# Fitting a minibinder to a gamma carbonic anhydrase family protein

Let's begin with the surface our binder covers. The target, a bacterial gamma carbonic anhydrase family protein, presents strands and loops rich in valine, alanine and glycine, along with several arginines and a glutamate.

Here is the target: MPSPRPGGDHPTRLTIAPDAFVAPGAVIVGEVSIGAASTVWYGSVLRGDIEPVRIGSRSNVQDLCVIHVDEGYPAVIGDRVTIGHRAVVHGAVLEDDCLIGMGAVVLSGATVRRGAVVAAGAVVREGFEVPSGTVCAGVPGRIIGEVDEATARRVAEGVERYVRYGRLYREGRLGGGPYGGA

And here is our starting binder, a helical design of 73 residues: SDPDRELVDAVVRDMLAEGAPVDVEGVRELSDSEVAVLARIMRAYPDFASAQADAFSELGPEERAAVRRSLRR

Here is the predicted structure of the unmutated complex.
């Protein structure tokens, strides 16, 4: 019985930093907080209906992501976290500086520790811990190695790029068209 | 539930056919709650198997090799 019922069973409480970017077409419902300079991109759904969804600062939720929760398992995303296109984060903890690769699935109670990388397409099992600075890959996910310096640098550069893109999109200086720049 | 496991099993077979790296025994060991969430995702994304195969193909060569090694044989 995961769907909320009409009539306010799951009231929306949004706390979105003024300099965050939330793309048109993103759906944000329930108890959701989004910190400074964070970005939520086109087609993403953030649903903090049963438990909250909390997103720190300078984090990016790329296109077509789903962030949902489970009873007893809020979704808690730290600072400078990258959630790649089409990823699903379900009641999990994503610590600062980690990256969730495009198309990956992170299940309830999992913890992706600081600076870890969940490779594209991986499925991280319920309760699984991806240790700091390691790479988890495959279905189900397994630890396959450590994040090297070049990868850590690319992740950090990507974070800065999305912060810049968020500013440009808010200001109408990127993305174009009749809706750009308001 | 049984329909959820049937769906997950079917999608895993599709993943195998499309070259996505999946550990079939590992999938069988998933809990009922994990299966329920995965099944819901798979129903929402009918192209799940091909998307996972595409995501794997986007990995670098060393990452792909490491994933293949983790599947053992």
């Amino acid at each position: 019985m995961p769907s909320p019922r009409p009539g306010g069973d799951h009231p929306t409480r949004l706390t979105i930093a003024p300099d965050a970017f939330v793309a048109p077409g993103a759906v944000i419902v329930g108890e959701v907080s989004i910190g400074a300079a964070s970005t939520v991109w086109y087609g993403s759904v953030l649903r903090g209906d049963i438990e909250p969804v909390r997103i720190g600062s300078r984090s990016n939720v790329q296109d077509l992501c789903v962030i949902h929760v489970d009873e007893g398992y809020p979704a808690v995303i730290g600072d400078r976290v990258t959630i790649g296109h089409r990823a699903v984060v379900h009641g999990a903890v994503l610590e600062d500086d980690c990256l969730i690769g495009m198309g990956a699935v992170v299940l309830s109670g999992a913890t992706v520790r600081r600076g870890a990388v969940v490779a594209a397409g991986a499925v991280v099992r319920e309760g699984f811990e991806v240790p700091s600075g390691t790479v988890c890959a495959g279905v189900p996910g397994r630890i396959i190695g450590e994040v090297d310096e070049a990868t850590a640098r690319r992740v950090a550069e990507g974070v800065e790029r999305y912060v810049r893109y968020g500013r440009l999109y808010r200001e109408g200086r990127l993305g174009g068209g009749p809706y750009g720049g308001a | 539930s049984d329909p959820d496991r049937e769906l997950v099993d079917a999608v895993v077979r599709d993943m195998l056919a499309e070259g996505a790296p999946v550990d079939v025994e590992g999938v069988r060991e998933l809990s009922d709650s994990e299966v329920a969430v995965l099944a819901r995702i798979m129903r929402a994304y009918p192209d799940f198997a091909s998307a996972q195969a595409d995501a794997f193909s986007e990995l670098g060569p060393e990452e792909r090799a490491a994933v293949r090694r983790s599947l053992r044989r």

Every structure and outcome here is computed rather than measured, and may not reflect real binding. Each trial makes one swap in the best binder so far, which we call the parent.

## 1. Glutamate 34 to lysine

When introduced into this binder, glutamate 34 to lysine is predicted to impair binding severely. Glu34, in helix 3, forms a salt bridge with the target's Arg125, touches its Leu107 and hydrogen-bonds to its Glu126 backbone. Lysine leaves no reliable binding arrangement, probably because that pairing with arginine is gone.

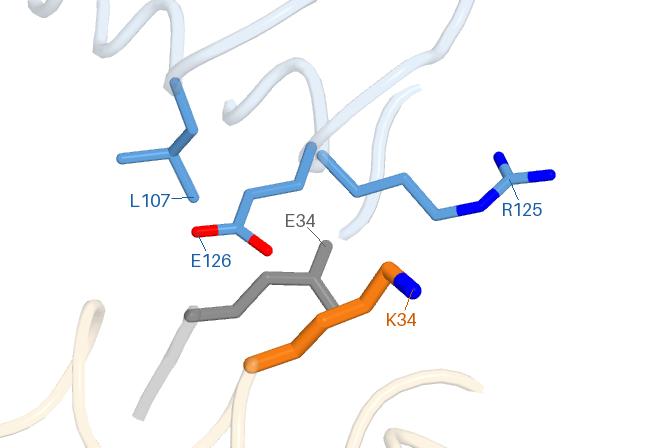
Glutamate 34 (gray) to lysine (orange), with the target's Leu107, Arg125 and Glu126 in blue. Throughout, dashed lines are the polar contacts of just the one model drawn; the text follows the consensus of the predictions, so the two can differ.

## 2. Valine 67 to phenylalanine

In our calculations, valine 67 to phenylalanine is predicted to strengthen binding greatly. From helix 5, valine reaches only the target's Ile144, while the ring also meets its Ala137, Gly138 and Arg142, apparently covering surface that valine leaves bare. Elsewhere, the binder's Phe56 and Glu63 gain contacts and its Val22 loses one. This design becomes the parent.

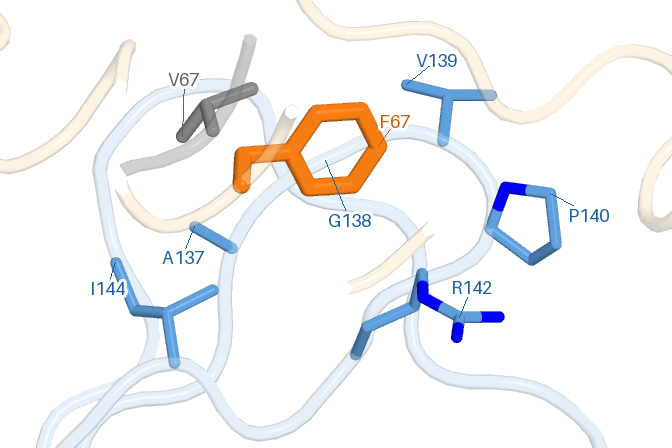
Valine 67 to phenylalanine, with the target's Ala137, Gly138, Arg142 and Ile144.

## 3. Leucine 30 to asparagine

After leucine 30 to asparagine, the modelled interface is plausibly far less stable. This loop leucine rests against the target's Arg125, which asparagine hardly reaches. Arginine has a long hydrocarbon stem, and a short polar side chain probably covers it poorly.

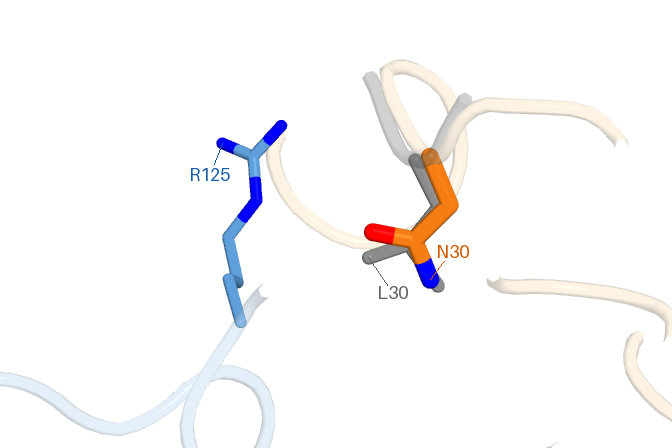
Leucine 30 to asparagine, beside the target's Arg125.

## 4. Glutamine 52 to tyrosine

Once glutamine 52 to tyrosine is introduced, the predicted interaction weakens sharply. Gln52, in helix 4, hydrogen-bonds to the target's backbone at Gly103 and Gly121. With tyrosine, the binder cannot be placed with confidence; a rigid ring may be too bulky so close to that backbone.

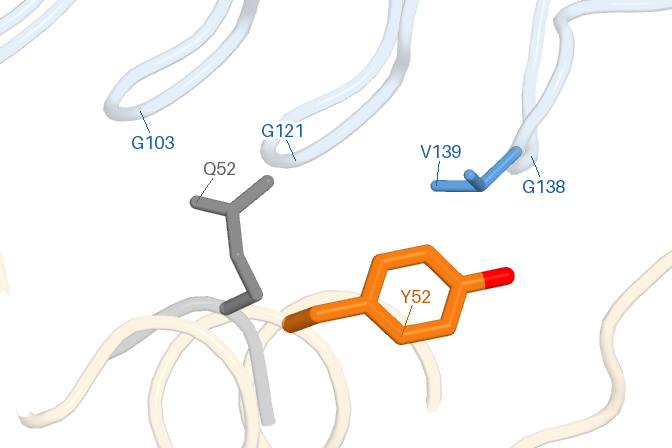
Glutamine 52 to tyrosine, with the target's Gly103 and Gly121.

## 5. Serine 70 to leucine

The bottom line on serine 70 to leucine is much poorer predicted binding. Ser70, in helix 5, hydrogen-bonds to the target's Arg142 through both backbone and side chain. Leucine keeps only the packing, and the binder's Asp23 and Leu71 stop packing against that arginine, suggesting a disturbed network.

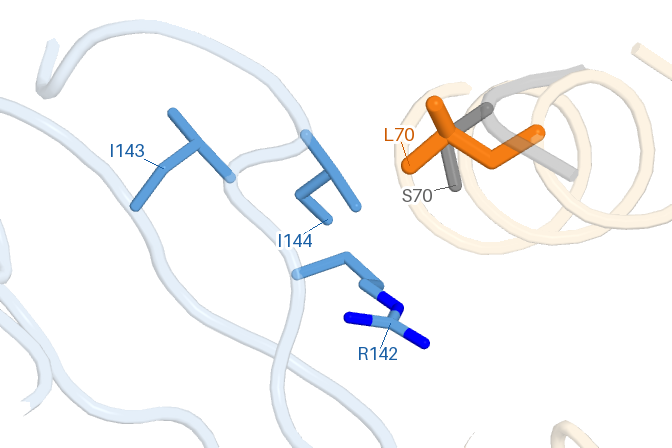
Serine 70 to leucine, with the target's Arg142, Ile143 and Ile144.

## 6. Leucine 71 to phenylalanine

Looking at leucine 71 to phenylalanine, the computed verdict on binding is strongly unfavorable. Leu71, also in helix 5, lies against the target's Arg142. The ring only grazes it, and the binder's Ser70 loses a hydrogen bond there, so the shape seems ill suited.

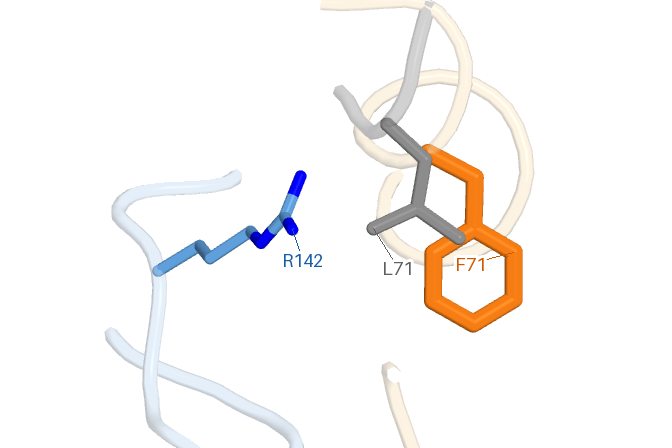
Leucine 71 to phenylalanine, beside the target's Arg142.

## 7. Leucine 30 to methionine

Placed in the parent, leucine 30 to methionine is expected to impair binding. Methionine still leans on the target's Arg125, but the binder's Leu38 loses touch with target Val123. Staying hydrophobic may be why this costs less than asparagine.

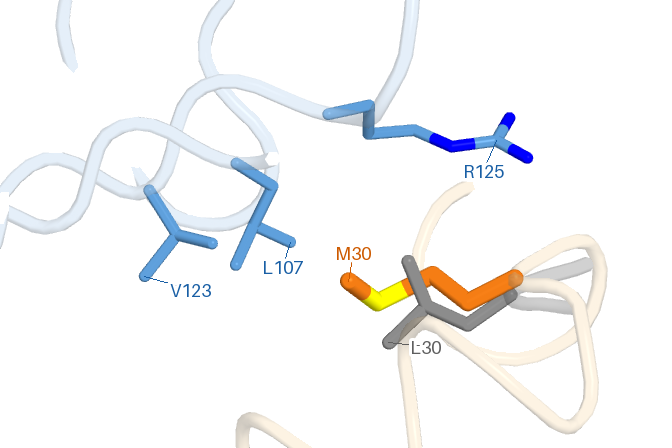
Leucine 30 to methionine, with the target's Leu107, Val123 and Arg125.

## 8. Leucine 38 to glutamine

Our calculations on leucine 38 to glutamine predict much weaker binding. Leu38, in helix 3, sits against the target's Val123, and the variant finds no convincing fit. A polar amide probably gives up water here without gaining a partner.

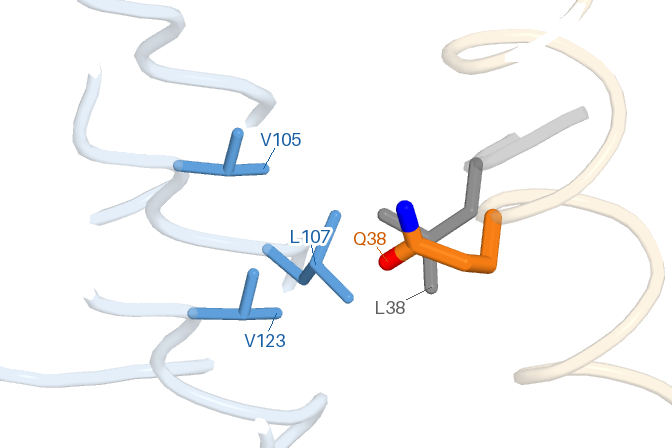
Leucine 38 to glutamine, with the target's Val105, Leu107 and Val123.

## 9. Alanine 66 to tryptophan

The interface after alanine 66 to tryptophan is modelled as much less stable. This helix 5 position keeps the target's Ile144 and adds its Val135. However, binder Phe56 leaves target Gly121 and Val139, and binder Asp23 stops packing against target Arg142. The bulky ring may gain its contact by unsettling others.

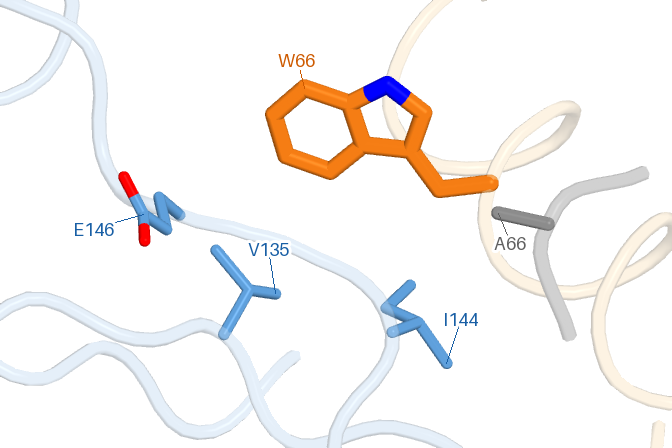
Alanine 66 to tryptophan, with the target's Val135, Ile144 and Glu146.

## 10. Glutamate 34 to arginine

Once we swap glutamate 34 to arginine, the computed interaction weakens drastically, and no dependable complex emerges. You might expect a positive charge to suit the target's nearby Glu126. As with lysine, though, the salt bridge to its Arg125 seems to matter more.

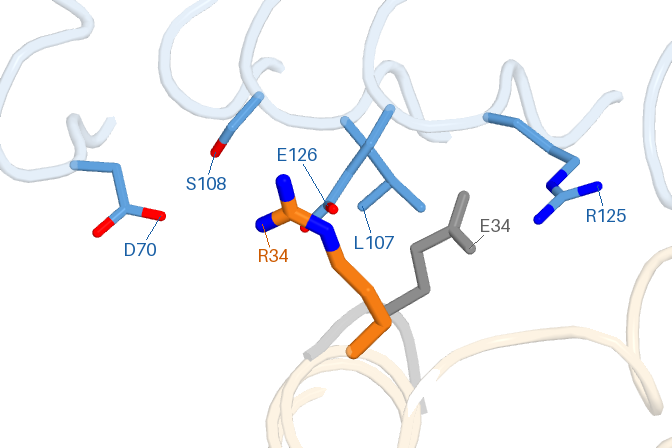
Glutamate 34 to arginine, laid onto the parent's pose, with the target's Leu107, Arg125 and Glu126.

## 11. Serine 70 to aspartate

For serine 70 to aspartate, the bottom line is far poorer predicted binding. Aspartate gains a salt bridge with the target's Arg142, but serine's hydrogen bonds go, as does packing by the binder's Asp23 and Phe56. Matching charges apparently cannot replace the original geometry.

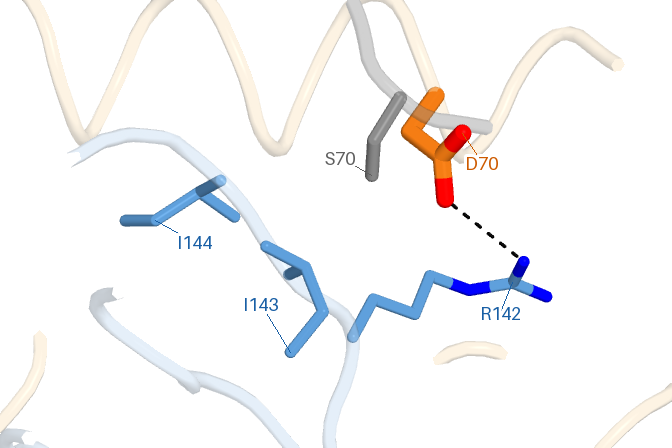
Serine 70 to aspartate, with the target's Arg142, Ile143 and Ile144.

## 12. Proline 21 to glutamate

Turning to proline 21 to glutamate, the predicted verdict is very unfavorable. The backbone hydrogen bond to the target's Val139 survives, although binder Asp23 loses its packing against target Arg142. The contacts explain little here; perhaps proline's rigidity holds this loop in shape.

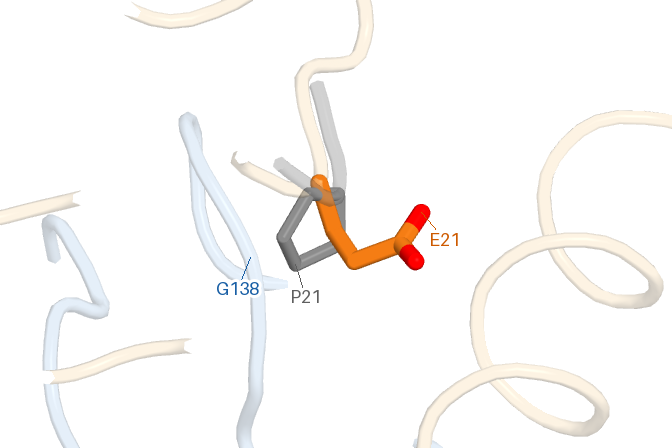
Proline 21 to glutamate, beside the target's Gly138.

## 13. Serine 70 to glutamine

Introduced into the parent, serine 70 to glutamine is predicted to impair binding. Glutamine touches the target's Arg142 without hydrogen-bonding to it, and the binder's Tyr45, Gln52 and Leu71 lose packing. Like leucine and aspartate, it may be too large to reproduce serine's fit.

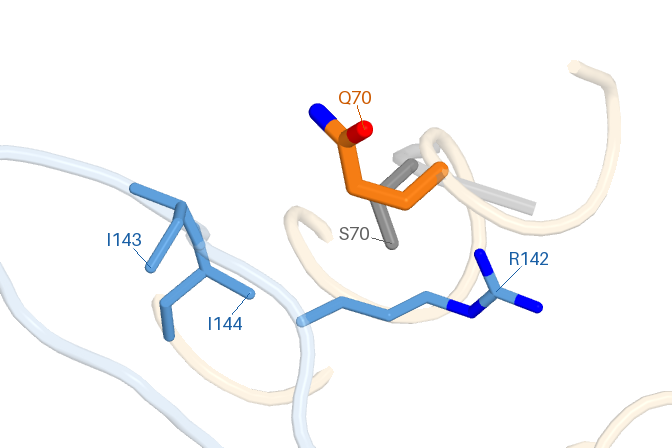
Serine 70 to glutamine, with the target's Arg142, Ile143 and Ile144.

## 14. Leucine 30 to glutamate

In our calculations, leucine 30 to glutamate weakens predicted binding greatly. An acid beside the target's Arg125 sounds attractive, yet the binder's placement becomes uncertain. Together with asparagine and methionine, this suggests that leucine's shape and nonpolar surface both count.

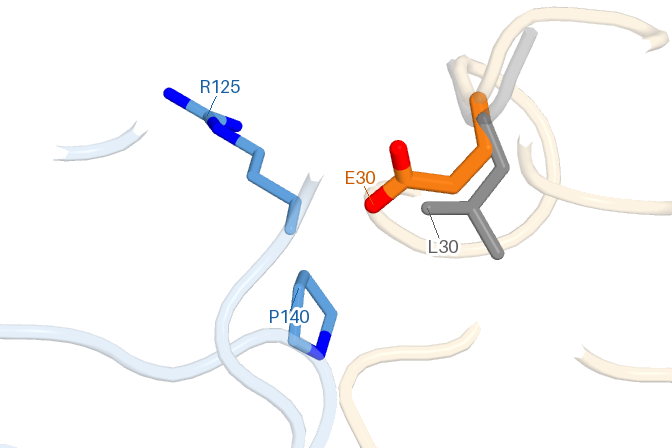
Leucine 30 to glutamate, with the target's Arg125 and Pro140.

## 15. Leucine 38 to proline

After leucine 38 to proline, the modelled interface is plausibly far less stable, with no well-defined arrangement. Proline removes the side chain that meets the target's Val123 and, lacking a backbone amide hydrogen, may also distort helix 3.

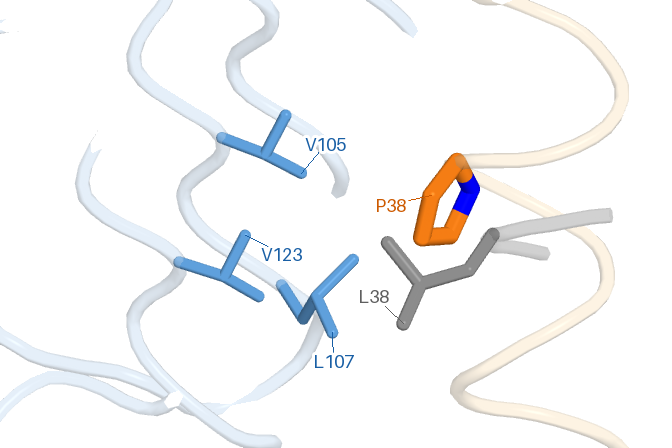
Leucine 38 to proline, with the target's Val105, Leu107 and Val123.

## 16. Phenylalanine 67 to threonine

Once phenylalanine 67 to threonine is introduced, the predicted interaction weakens. Threonine keeps the target's Ala137 but misses its Gly138, Arg142 and Ile144, and the binder's Phe56 disengages. New contacts from binder Tyr45 and Leu59 do not compensate, which supports the value of a broad ring here.

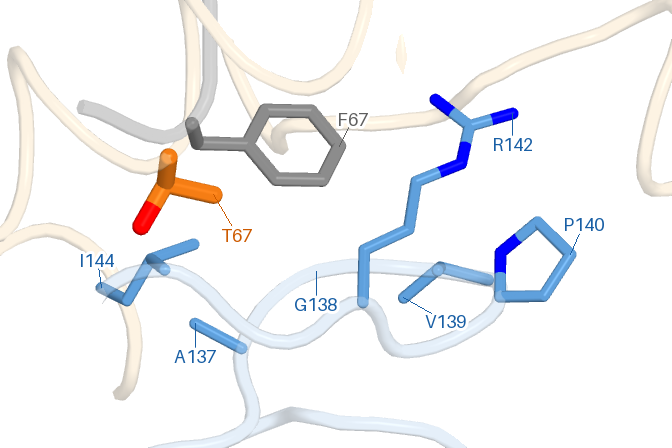
Phenylalanine 67 to threonine, with the target's Ala137, Gly138, Arg142 and Ile144.

## 17. Glutamate 34 to proline

The bottom line on glutamate 34 to proline is much poorer expected binding, with no trustworthy placement. Proline adds no positive charge, so losing glutamate's bonds to the target's Arg125 and Glu126 may suffice, though strain in helix 3 could contribute.

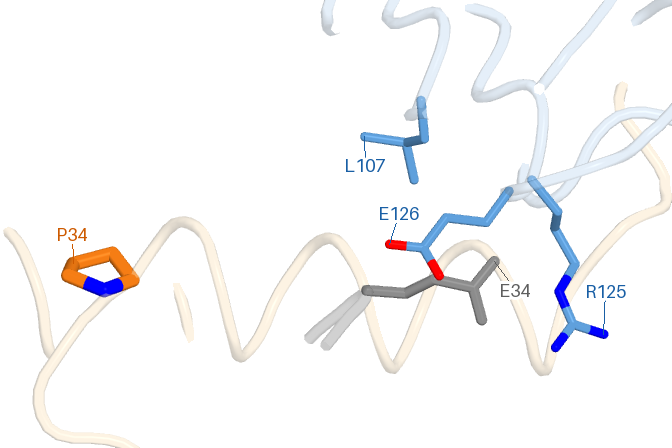
Glutamate 34 to proline, laid onto the parent's pose, with the target's Leu107, Arg125 and Glu126.

## 18. Alanine 49 to leucine

Looking at alanine 49 to leucine, the computed verdict on binding is strongly favorable, and we keep the swap. Neither side chain makes lasting contact with the target, so the effect appears indirect. The binder's Tyr45 gains a hydrogen bond to the backbone of target Leu64, and binder Ala51 meets target Arg86, while binder Gln52 lets go of target Gly121. Leucine may adjust how helix 4 sits, but the contacts do not settle the cause.

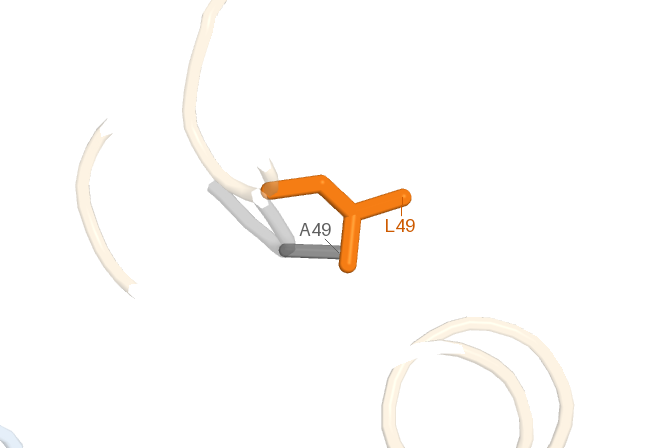
Alanine 49 to leucine, with no target residue close enough to draw.

## What this target wants

Our best design carries valine 67 to phenylalanine and alanine 49 to leucine, and is predicted to bind far better than the starting binder.

Here is its sequence: SDPDRELVDAVVRDMLAEGAPVDVEGVRELSDSEVAVLARIMRAYPDFLSAQADAFSELGPEERAAFRRSLRR

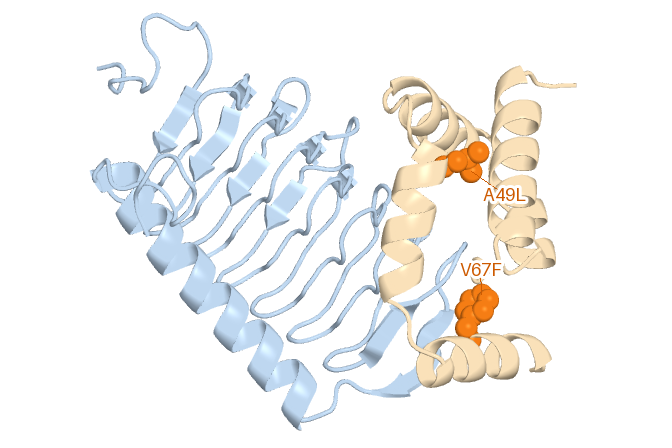
The whole complex, with the target pale blue, the binder pale orange, and the binder's Leu49 and Phe67 as orange spheres.

So what do the predictions favor? First, they favor fitted hydrophobic contacts: an aromatic ring at binder position 67 across the target's Ala137, Gly138 and Ile144, and leucine at 38 against its Val123.

Second, they favor particular partners for the target's arginines. Arg125 takes a salt bridge from binder Glu34 and nonpolar cover from binder Leu30. Arg142 takes hydrogen bonds from the binder's small Ser70, packing from its Leu71 and a salt bridge from its Asp23, which no swap tests.

Third, they favor keeping the binder's Gln52 and Pro21, which bond to the target's backbone, and placing leucine at 49, away from direct contact.

They disfavor positive charge at binder position 34, polar residues at 30 or 38, proline at 34 or 38, and extra bulk at 52, 66, 70 or 71. On this surface, judge any new contact alongside the ones it displaces.